A tyrosine followed by three aspartates marks this site on the target, a 4-fold beta flower domain-containing protein. The binder is an antibody Fv, with each chain numbered sequentially. Every structure and outcome here is a computed prediction, and none has been checked by experiment.

The target sequence: MKFLYDSNGKQIAYEDDGDLFSEDGKYLGYYYDDYEIFVSKNGRYLGEIYDDDRLVARINSGFSSTKFSVRSGSVGTRYSGYSTSGISLPSQYENVKDI

The starting binder: VH: EVQLVESGGGLIQPGGSLRLSCVVSGFTVSSYAMSWIRQAPGKGLEWVSVIIDRVRTKYADSVKGRFTISRDSSQNTLYLQMNSLRAEDTAVYYCARDYGYSFAWGQGTLVTVSS VL: DIQMTQSPSPLSASVGDRVTITCQASQDVFNSLNWYQQKPGKAPKLLIHDATTLEAGVPSRFSGSGSGTDFTFTISSLQPEDIATYYCQQTISKRYTFGGGTKVEIK

Here is the predicted structure of the unmutated complex.
Amino acid sequence: MKFLYDSNGKQIAYEDDGDLFSEDGKYLGYYYDDYEIFVSKNGRYLGEIYDDDRLVARINSGFSSTKFSVRSGSVGTRYSGYSTSGISLPSQYENVKDI
Amino acid sequence: EVQLVESGGGLIQPGGSLRLSCVVSGFTVSSYAMSWIRQAPGKGLEWVSVIIDRVRTKYADSVKGRFTISRDSSQNTLYLQMNSLRAEDTAVYYCARDYGYSFAWGQGTLVTVSS
Amino acid sequence: DIQMTQSPSPLSASVGDRVTITCQASQDVFNSLNWYQQKPGKAPKLLIHDATTLEAGVPSRFSGSGSGTDFTFTISSLQPEDIATYYCQQTISKRYTFGGGTKVEIK
């Protein structure tokens, strides 16, 4: 299990065995290993890892119009939020949206 | 200024071990996916390994089980531990950074595996 | 892994000629394709990323086009300094794969 943060250091998700959950345990999507990206529960590009544990989205991603497989999610565990330090993002990345 | 500087290449006998280093500057080694890519003399480019984050590494089938990619953020350095070296591992080894939309290379370090 | 087939190899052309190199992927790589120039004894130099976008400082005679599986790299007017080997690279996967290279010589 790995906690994921936005650029401000706010915990916004965790991943467990290739599945992505909100801190409340709601299924958000999955890790698509072939392209090293996260795919939303609706089969759309969600984001990728920056700086080991930041969940970010590439601006103008080539995946923006791609439909990936939709997976059945499960209910995750609620975890208390922890903060980490803030960072600056490079101009090609932004924080993921709609999480 | 982004720089990647490889070192640790040399002449080694088959079955031997070497550790390559790539000291980076202008960015933090843990921020991006970091790769080793090699080029045998007179041949094309071949991807060897990538480290994506603390838990995600990938290897070409030809080196899996023999090579280990790692990085040390305190020294801003990427490593490639090469064990059980073979003649077909003879190549210039490049360190590379995947910036998302751009790709930066070091100058390379030569590994020669010969009896 | 995704296989990249590059042609022609090799290629001879005169100064001023339009040079075209093609690269074909074994599966859809969208726009995630780079073009490199490599001169003997040097590391590859990135010329084009995301199929069509020139790196800063790269002369405008270099261009790229295509998407999906079929990509084209063009030198609009070959210059003496363009003698090099050119490679395509897919980047849709971080298991990167490269074309076999096209050695461009001036005649």
């Amino acid at each position: 299990m790995k906690f994921l943060y936005d650029s401000n250091g706010k915990q916004i998700a965790y991943e467990d065995d290739g599945d992505l959950f909100s801190e409340d345990g709601k299924y958000l999507g999955y890790y698509y290993d072939d392209y090293e990206i996260f795919v939303s529960k609706n089969g759309r590009y969600l984001g990728e890892i920056y700086d080991d544990d930041r969940l970010v989205a590439r601006i103008n991603s080539g995946f923006s119009s791609t439909k990936f497989s939709v997976r059945s999610g499960s209910v995750g565990t609620r975890y208390s939020g922890y903060s980490t330090s803030g960072i600056s993002l490079p101009s090609q990345y932004e924080n993921v949206k709609d999480i | 200024e982004v720089q990647l500087v490889e070192s640790g290449g040399g002449l080694i006998q088959p079955g031997g071990s070497l550790r390559l280093s790539c000291v980076v500057s202008g960015f933090t080694v843990s921020s991006y996916a970091m790769s080793w890519i090699r080029q045998a003399p007179g041949k094309g480019l071949e991807w060897v390994s990538v480290i994506i984050d603390r838990v995600r590494t990938k290897y070409a089938d030809s080196v899996k089980g023999r090579f280990t990619i790692s990085r040390d953020s305190s020294q801003n350095t990427l490593y490639l531990q090469m064990n059980s070296l073979r003649a077909e591992d003879t190549a210039v080894y490049y360190c590379a950074r995947d910036y998302g939309y751009s790709f930066a290379w070091g100058q390379g370090t030569l590994v020669t595996v010969s009896s | 892994d995704i296989q990249m087939t590059q042609s022609p190899s090799p290629l001879s052309a005169s100064v001023g000629d339009r040079v075209t190199i093609t690269c074909q992927a074994s599966q859809d790589v969208f726009n995630s394709l780079n073009w490199y120039q490599q001169k003997p004894g040097k590391a590859p130099k990135l010329l084009i990323h995301d199929a069509t976008t020139l790196e800063a400082g790269v002369p405008s005679r270099f261009s790229g086009s295509g998407s999906g599986t079929d990509f084209t790299f063009t030198i609009s007017s070959l210059q003496p300094e363009d003698i090099a080997t050119y490679y395509c690279q897919q980047t849709i996967s971080k298991r990167y794969t490269f074309g076999g290279g096209t050695k461009v010589e001036i005649k």

That tyrosine is Tyr50. At the start, heavy-chain CDR-H1 lies against it, CDR-H2 faces the target's Glu15, Asp33, Glu36 and Asp52, and CDR-H3 reaches Arg58, Pro90 and Gln92. The light chain covers the target's Tyr35 and Phe63.

What does light-chain F30T do in CDR-L1? The modelled interaction gets stronger, and this becomes the running best. Phe30 packs against the target's Tyr35 and Phe63, whereas the smaller threonine only grazes Gly62 and Thr66. The contacts do not explain the gain, though they suggest that this aromatic packing is dispensable.

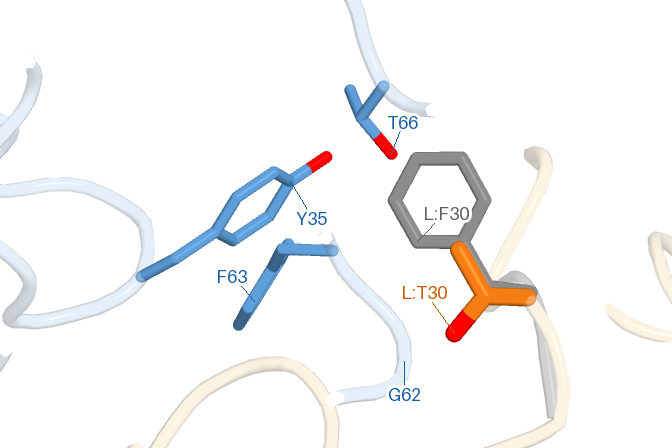
Light-chain F30T beside target Tyr35, Gly62, Phe63 and Thr66, with the old side chain gray, the new one orange and target residues blue. In every panel, a dashed line is a polar contact in that particular model; the description keeps to bonds found in a majority of the models.

How does heavy-chain D53V+Y99D fare? Computed binding goes down sharply. In CDR-H2, Asp53 gives up its salt bridge to the target's Lys2, and valine packs on Ile49, Asp51 and Asp52. In CDR-H3, Asp99 hydrogen-bonds through backbone to target Gln92 and Tyr93 but lacks the tyrosine's packing on Pro90 and Gln92. New salt bridges from heavy-chain Arg54 and Arg56 evidently do not compensate. Either replacement could be responsible.

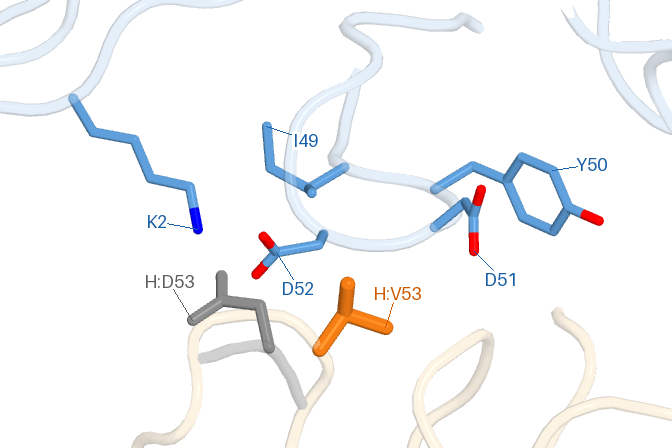
Heavy-chain D53V near target Lys2, Ile49, Tyr50, Asp51 and Asp52.

What happens with heavy-chain R56Y, also in CDR-H2? It underperforms badly in silico. Arg56 forms a salt bridge with the target's Glu15 and packs on Tyr31, despite lying near the positive Lys2. Tyrosine offers a ring but no charge, and the variant cannot be placed on the target reliably.

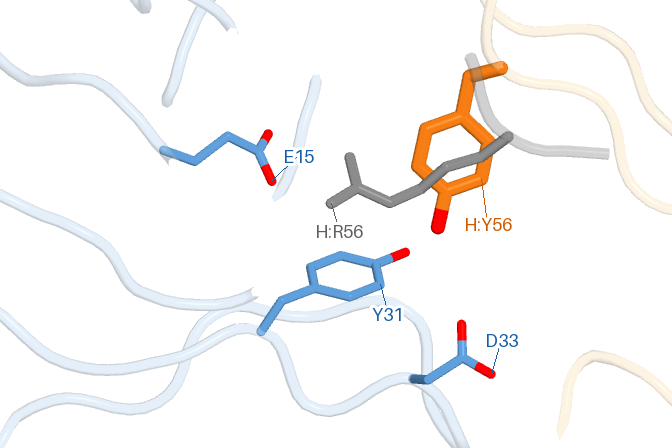
Heavy-chain R56Y laid onto the earlier pose, with target Glu15, Tyr31 and Asp33.

And heavy-chain R56L? This is predicted to be very harmful. Leucine could in principle pack on the target's Tyr31, but it cannot pair with Glu15 as arginine does. With no trustworthy pose to inspect, the lost charge is a plausible cause, though unproven.

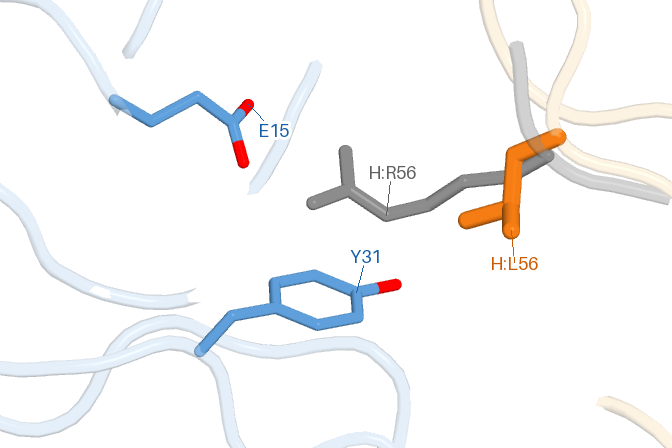
Heavy-chain R56L laid onto the earlier pose, with target Glu15 and Tyr31.

Where does heavy-chain S30Q+S31D lead in CDR-H1? The modelled interaction gets much weaker. Ser30 only brushes the target's Asp51 and Asp52, while Ser31 packs on Tyr50 and hydrogen-bonds to Asp51. The variant's placement is uncertain. An aspartate facing those aspartates may be repelled, but this round cannot separate the two replacements.

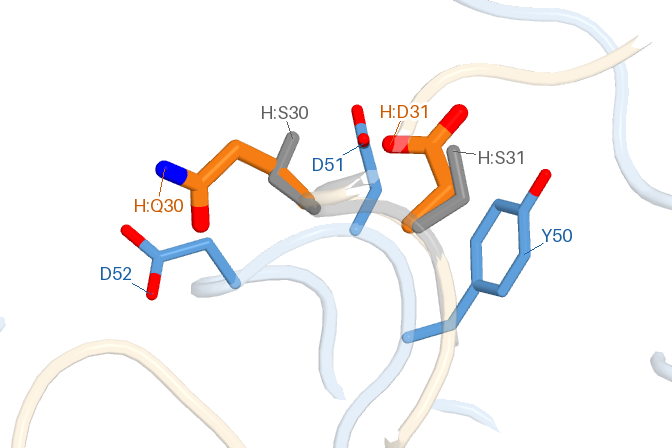
Heavy-chain S30Q+S31D laid onto the earlier pose, with target Tyr50, Asp51 and Asp52.

What about heavy-chain R56M? It is predicted to diminish binding greatly. Methionine is long and flexible like arginine, yet again no dependable pose emerges. Three uncharged side chains of different shapes now behave alike, which suggests that the salt bridge to the target's Glu15 matters more than simply filling the space beside Tyr31.

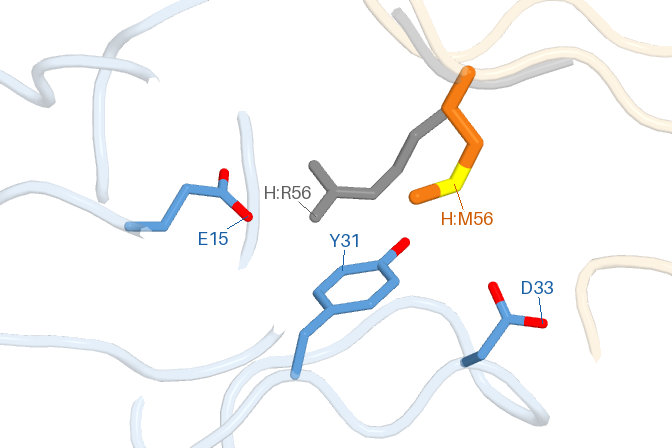
Heavy-chain R56M laid onto the earlier pose, with target Glu15, Tyr31 and Asp33.

What follows from heavy-chain G100Q in CDR-H3? Computed binding falls steeply. Gly100 makes a backbone hydrogen bond to the target's Arg58. Glutamine loses it and packs on Gln92, while heavy-chain Tyr99 trades its backbone bond to Gln92 for a different hydrogen bond. Glycine may permit a loop shape that a side chain disrupts.

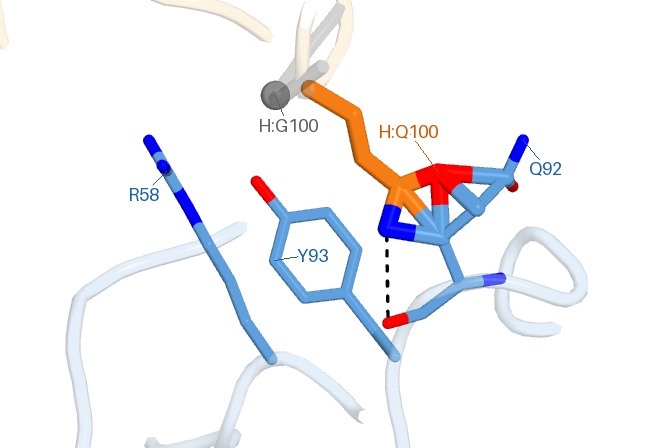
Heavy-chain G100Q among target Arg58, Gln92 and Tyr93.

How does CDR-H1 respond to heavy-chain S30P+Y32Q? The pair outperforms the running best in silico and takes its place, joining light-chain F30T. Where Ser30 hardly reaches the target, Pro30 packs on Tyr50, Asp51 and Ile87 and makes a backbone hydrogen bond to Tyr50. Gln32 gives up Tyr32's packing on target Pro90, keeps that on Tyr50, and hydrogen-bonds to Glu48 and the Ile49 backbone.

Heavy-chain Tyr99 also gains a backbone bond to Tyr50, although heavy-chain Ser31 loses some contacts. A rigid proline and an amide that can donate hydrogen bonds seem to suit this strand, but the credit here belongs to the pair.

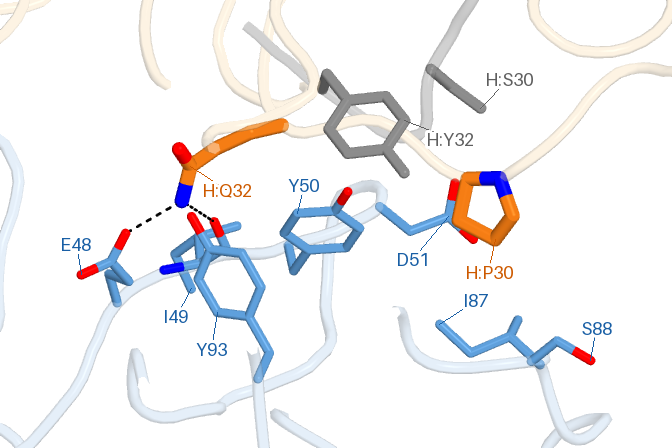
Heavy-chain S30P+Y32Q with target Glu48, Ile49, Tyr50, Asp51, Ile87, Ser88 and Tyr93.

On this background, what comes of heavy-chain R56L+G100L? The modelled interaction weakens severely. In the running best, Arg56 pairs with the target's Glu15 and hydrogen-bonds to Tyr31, and Gly100 bonds to Arg58. The double variant has no credible pose. R56L alone has a similar effect on the earlier design, so little can be concluded about Leu100.

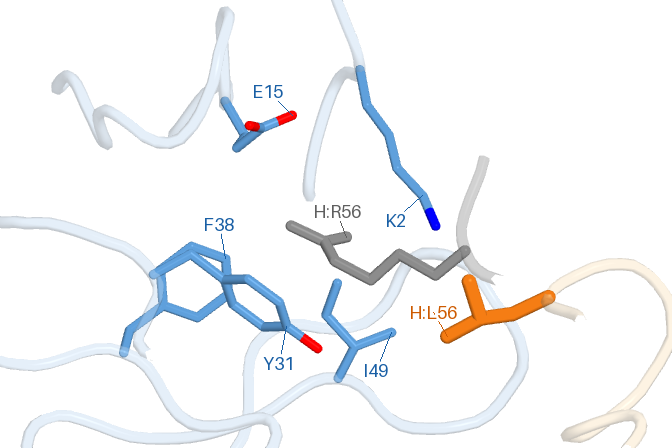
Heavy-chain R56L with target Lys2, Glu15, Tyr31, Phe38 and Ile49.

What if heavy-chain Y101G+light-chain I92L alters both CDR3 loops? The combination is predicted to be strongly harmful. Tyr101 packs on the target's Pro90 and Gln92, while glycine holds no stable contact. Leu92 keeps Ile92's contact with target Phe63 but loses Tyr35. The binder shifts, and heavy-chain Pro30 leaves Tyr50 and Ile87. Lost packing at either position could be the trigger.

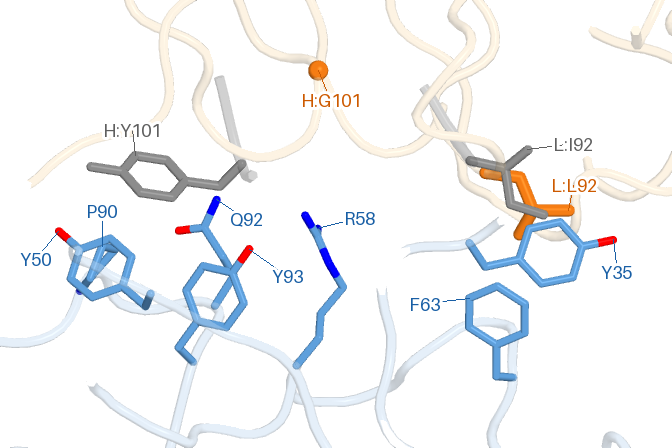
Heavy-chain Y101G+light-chain I92L with target Tyr35, Tyr50, Arg58, Phe63, Pro90, Gln92 and Tyr93.

What does heavy-chain P30L do? Computed binding goes down by a wide margin. Leucine loses proline's hold on the target's Tyr50 and Ile87 and merely skims Asp51 and Asp52. Heavy-chain Gln32 loses both hydrogen bonds, and heavy-chain framework Arg71 its salt bridge to Asp52. This single replacement shows that Pro30 matters in the model, probably by shaping the loop, since a hydrophobic side chain alone does not suffice.

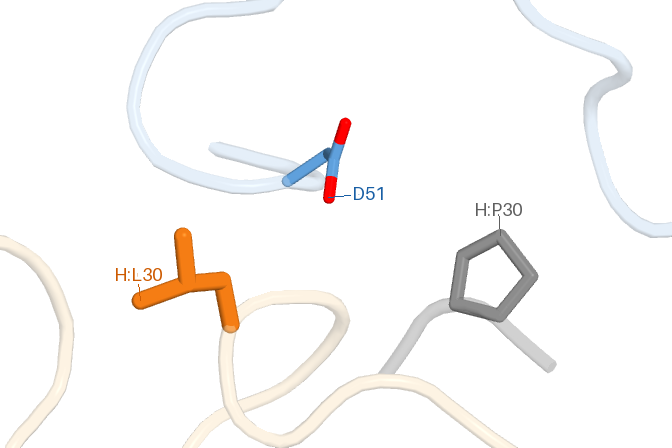
Heavy-chain P30L near target Asp51, with the old binder laid onto the new pose.

How does heavy-chain G100T compare? It underperforms the running best heavily in silico. Threonine packs on the target's Pro90, Gln92 and Tyr93 and makes a backbone bond to Gln92, but glycine's bond to Arg58 is gone. So are the bonds from heavy-chain Gln32 to Glu48 and heavy-chain Tyr99 to Tyr50. The local gains apparently come at the neighbors' expense.

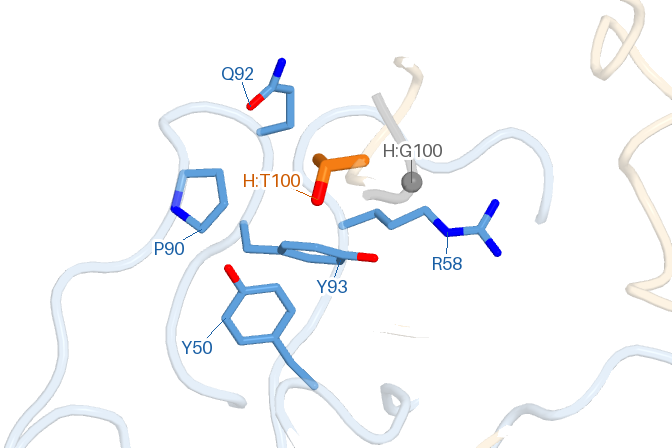
Heavy-chain G100T with target Tyr50, Arg58, Pro90, Gln92 and Tyr93.

What is the effect of light-chain D50S in CDR-L2? It is predicted to be harmless, with no real gain, so the running best keeps its aspartate. Asp50 forms a salt bridge with the target's Arg58, which serine scarcely reaches. This charge pair seems to add little, perhaps because water competes for both partners.

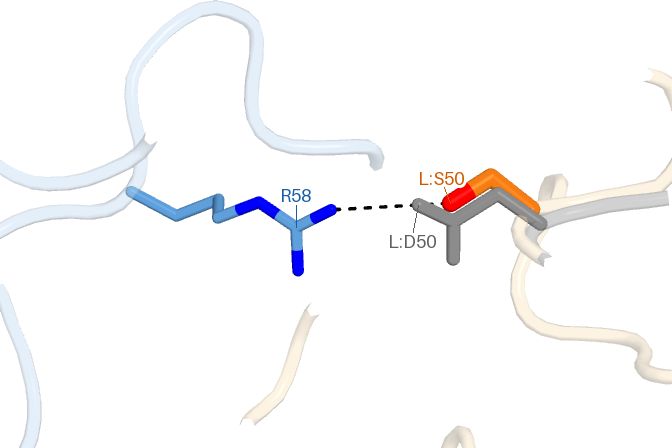
Light-chain D50S beside target Arg58.

What happens to CDR-L3 with light-chain S93L+K94F? The modelled interaction becomes far weaker. Ser93 hydrogen-bonds to the backbone of the target's Asp34, and Lys94 packs on Glu36 and makes a backbone bond to it. The variant binds in another orientation, with Leu93 on target Tyr35 and Phe94 only glancing off Glu48, Arg58 and Tyr93. Hydrophobic side chains probably suit this acidic stretch poorly, though neither is tested alone.

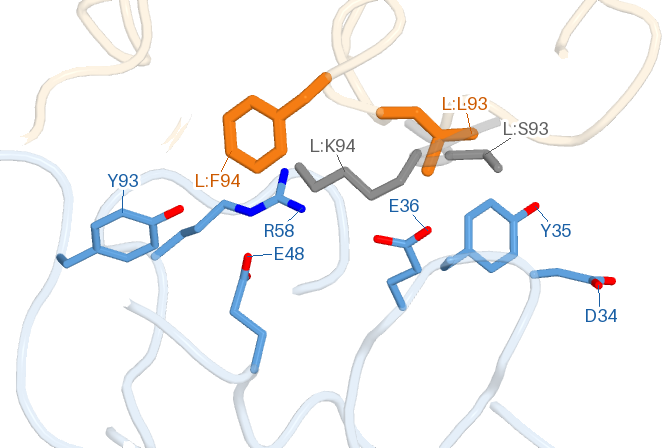
Light-chain S93L+K94F with target Asp34, Tyr35, Glu36, Glu48, Arg58 and Tyr93.

And what of heavy-chain G100N? It is predicted to diminish binding substantially. Asparagine packs on the target's Pro90 but loses the backbone bond to Arg58, and heavy-chain Pro30 parts from Ile87. Glutamine, threonine and asparagine all forfeit that same bond, which points to a need for glycine's small size or backbone freedom.

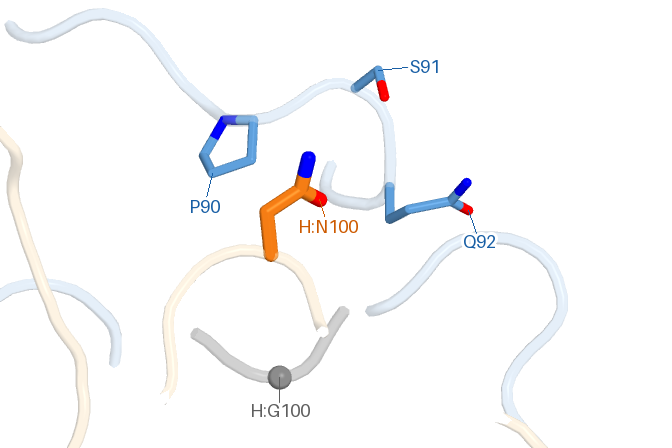
Heavy-chain G100N near target Pro90, Ser91 and Gln92, with the old binder laid onto the new pose.

The best design overall carries light-chain F30T and heavy-chain S30P+Y32Q. Its predicted binding is far stronger than that of the starting design, and its interface is modelled with confidence.

Its sequence: VH: EVQLVESGGGLIQPGGSLRLSCVVSGFTVPSQAMSWIRQAPGKGLEWVSVIIDRVRTKYADSVKGRFTISRDSSQNTLYLQMNSLRAEDTAVYYCARDYGYSFAWGQGTLVTVSS VL: DIQMTQSPSPLSASVGDRVTITCQASQDVTNSLNWYQQKPGKAPKLLIHDATTLEAGVPSRFSGSGSGTDFTFTISSLQPEDIATYYCQQTISKRYTFGGGTKVEIK

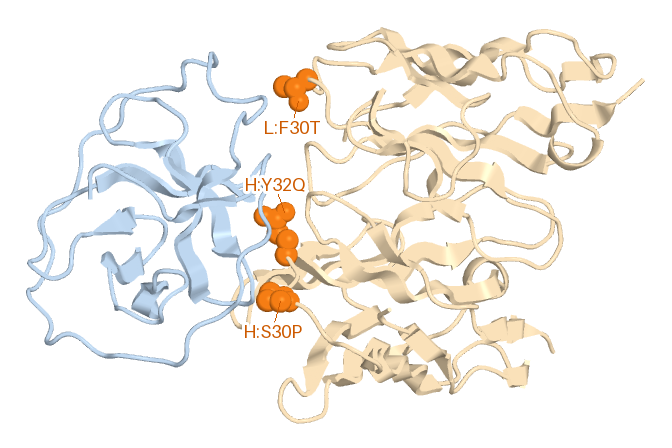
The whole final complex, with the target pale blue, the binder pale orange and side chains that differ from the start as orange spheres.

So what does this target want? Around its Tyr50 strand, the predictions favor heavy-chain proline at 30, together with a hydrogen-bonding glutamine at 32. They favor heavy-chain arginine at 56, facing Glu15 and Tyr31, and glycine at 100, bonded to Arg58. With less certainty, because these change only in pairs, they favor keeping heavy-chain Ser31, Asp53, Tyr99 and Tyr101, and light-chain Ile92, Ser93 and Lys94. Heavy-chain Lys58 and Arg71 also pair with target acids but remain untested.

On the light chain, position 30 does better in silico with threonine than with phenylalanine, and position 50 accepts serine. The predictions argue against removing the charge at heavy-chain 56, adding a side chain at heavy-chain 100, or swapping heavy-chain Pro30 for leucine. More tentatively, they discourage placing an acid beside the target's Asp51 or hydrophobic residues along Asp34 to Glu36.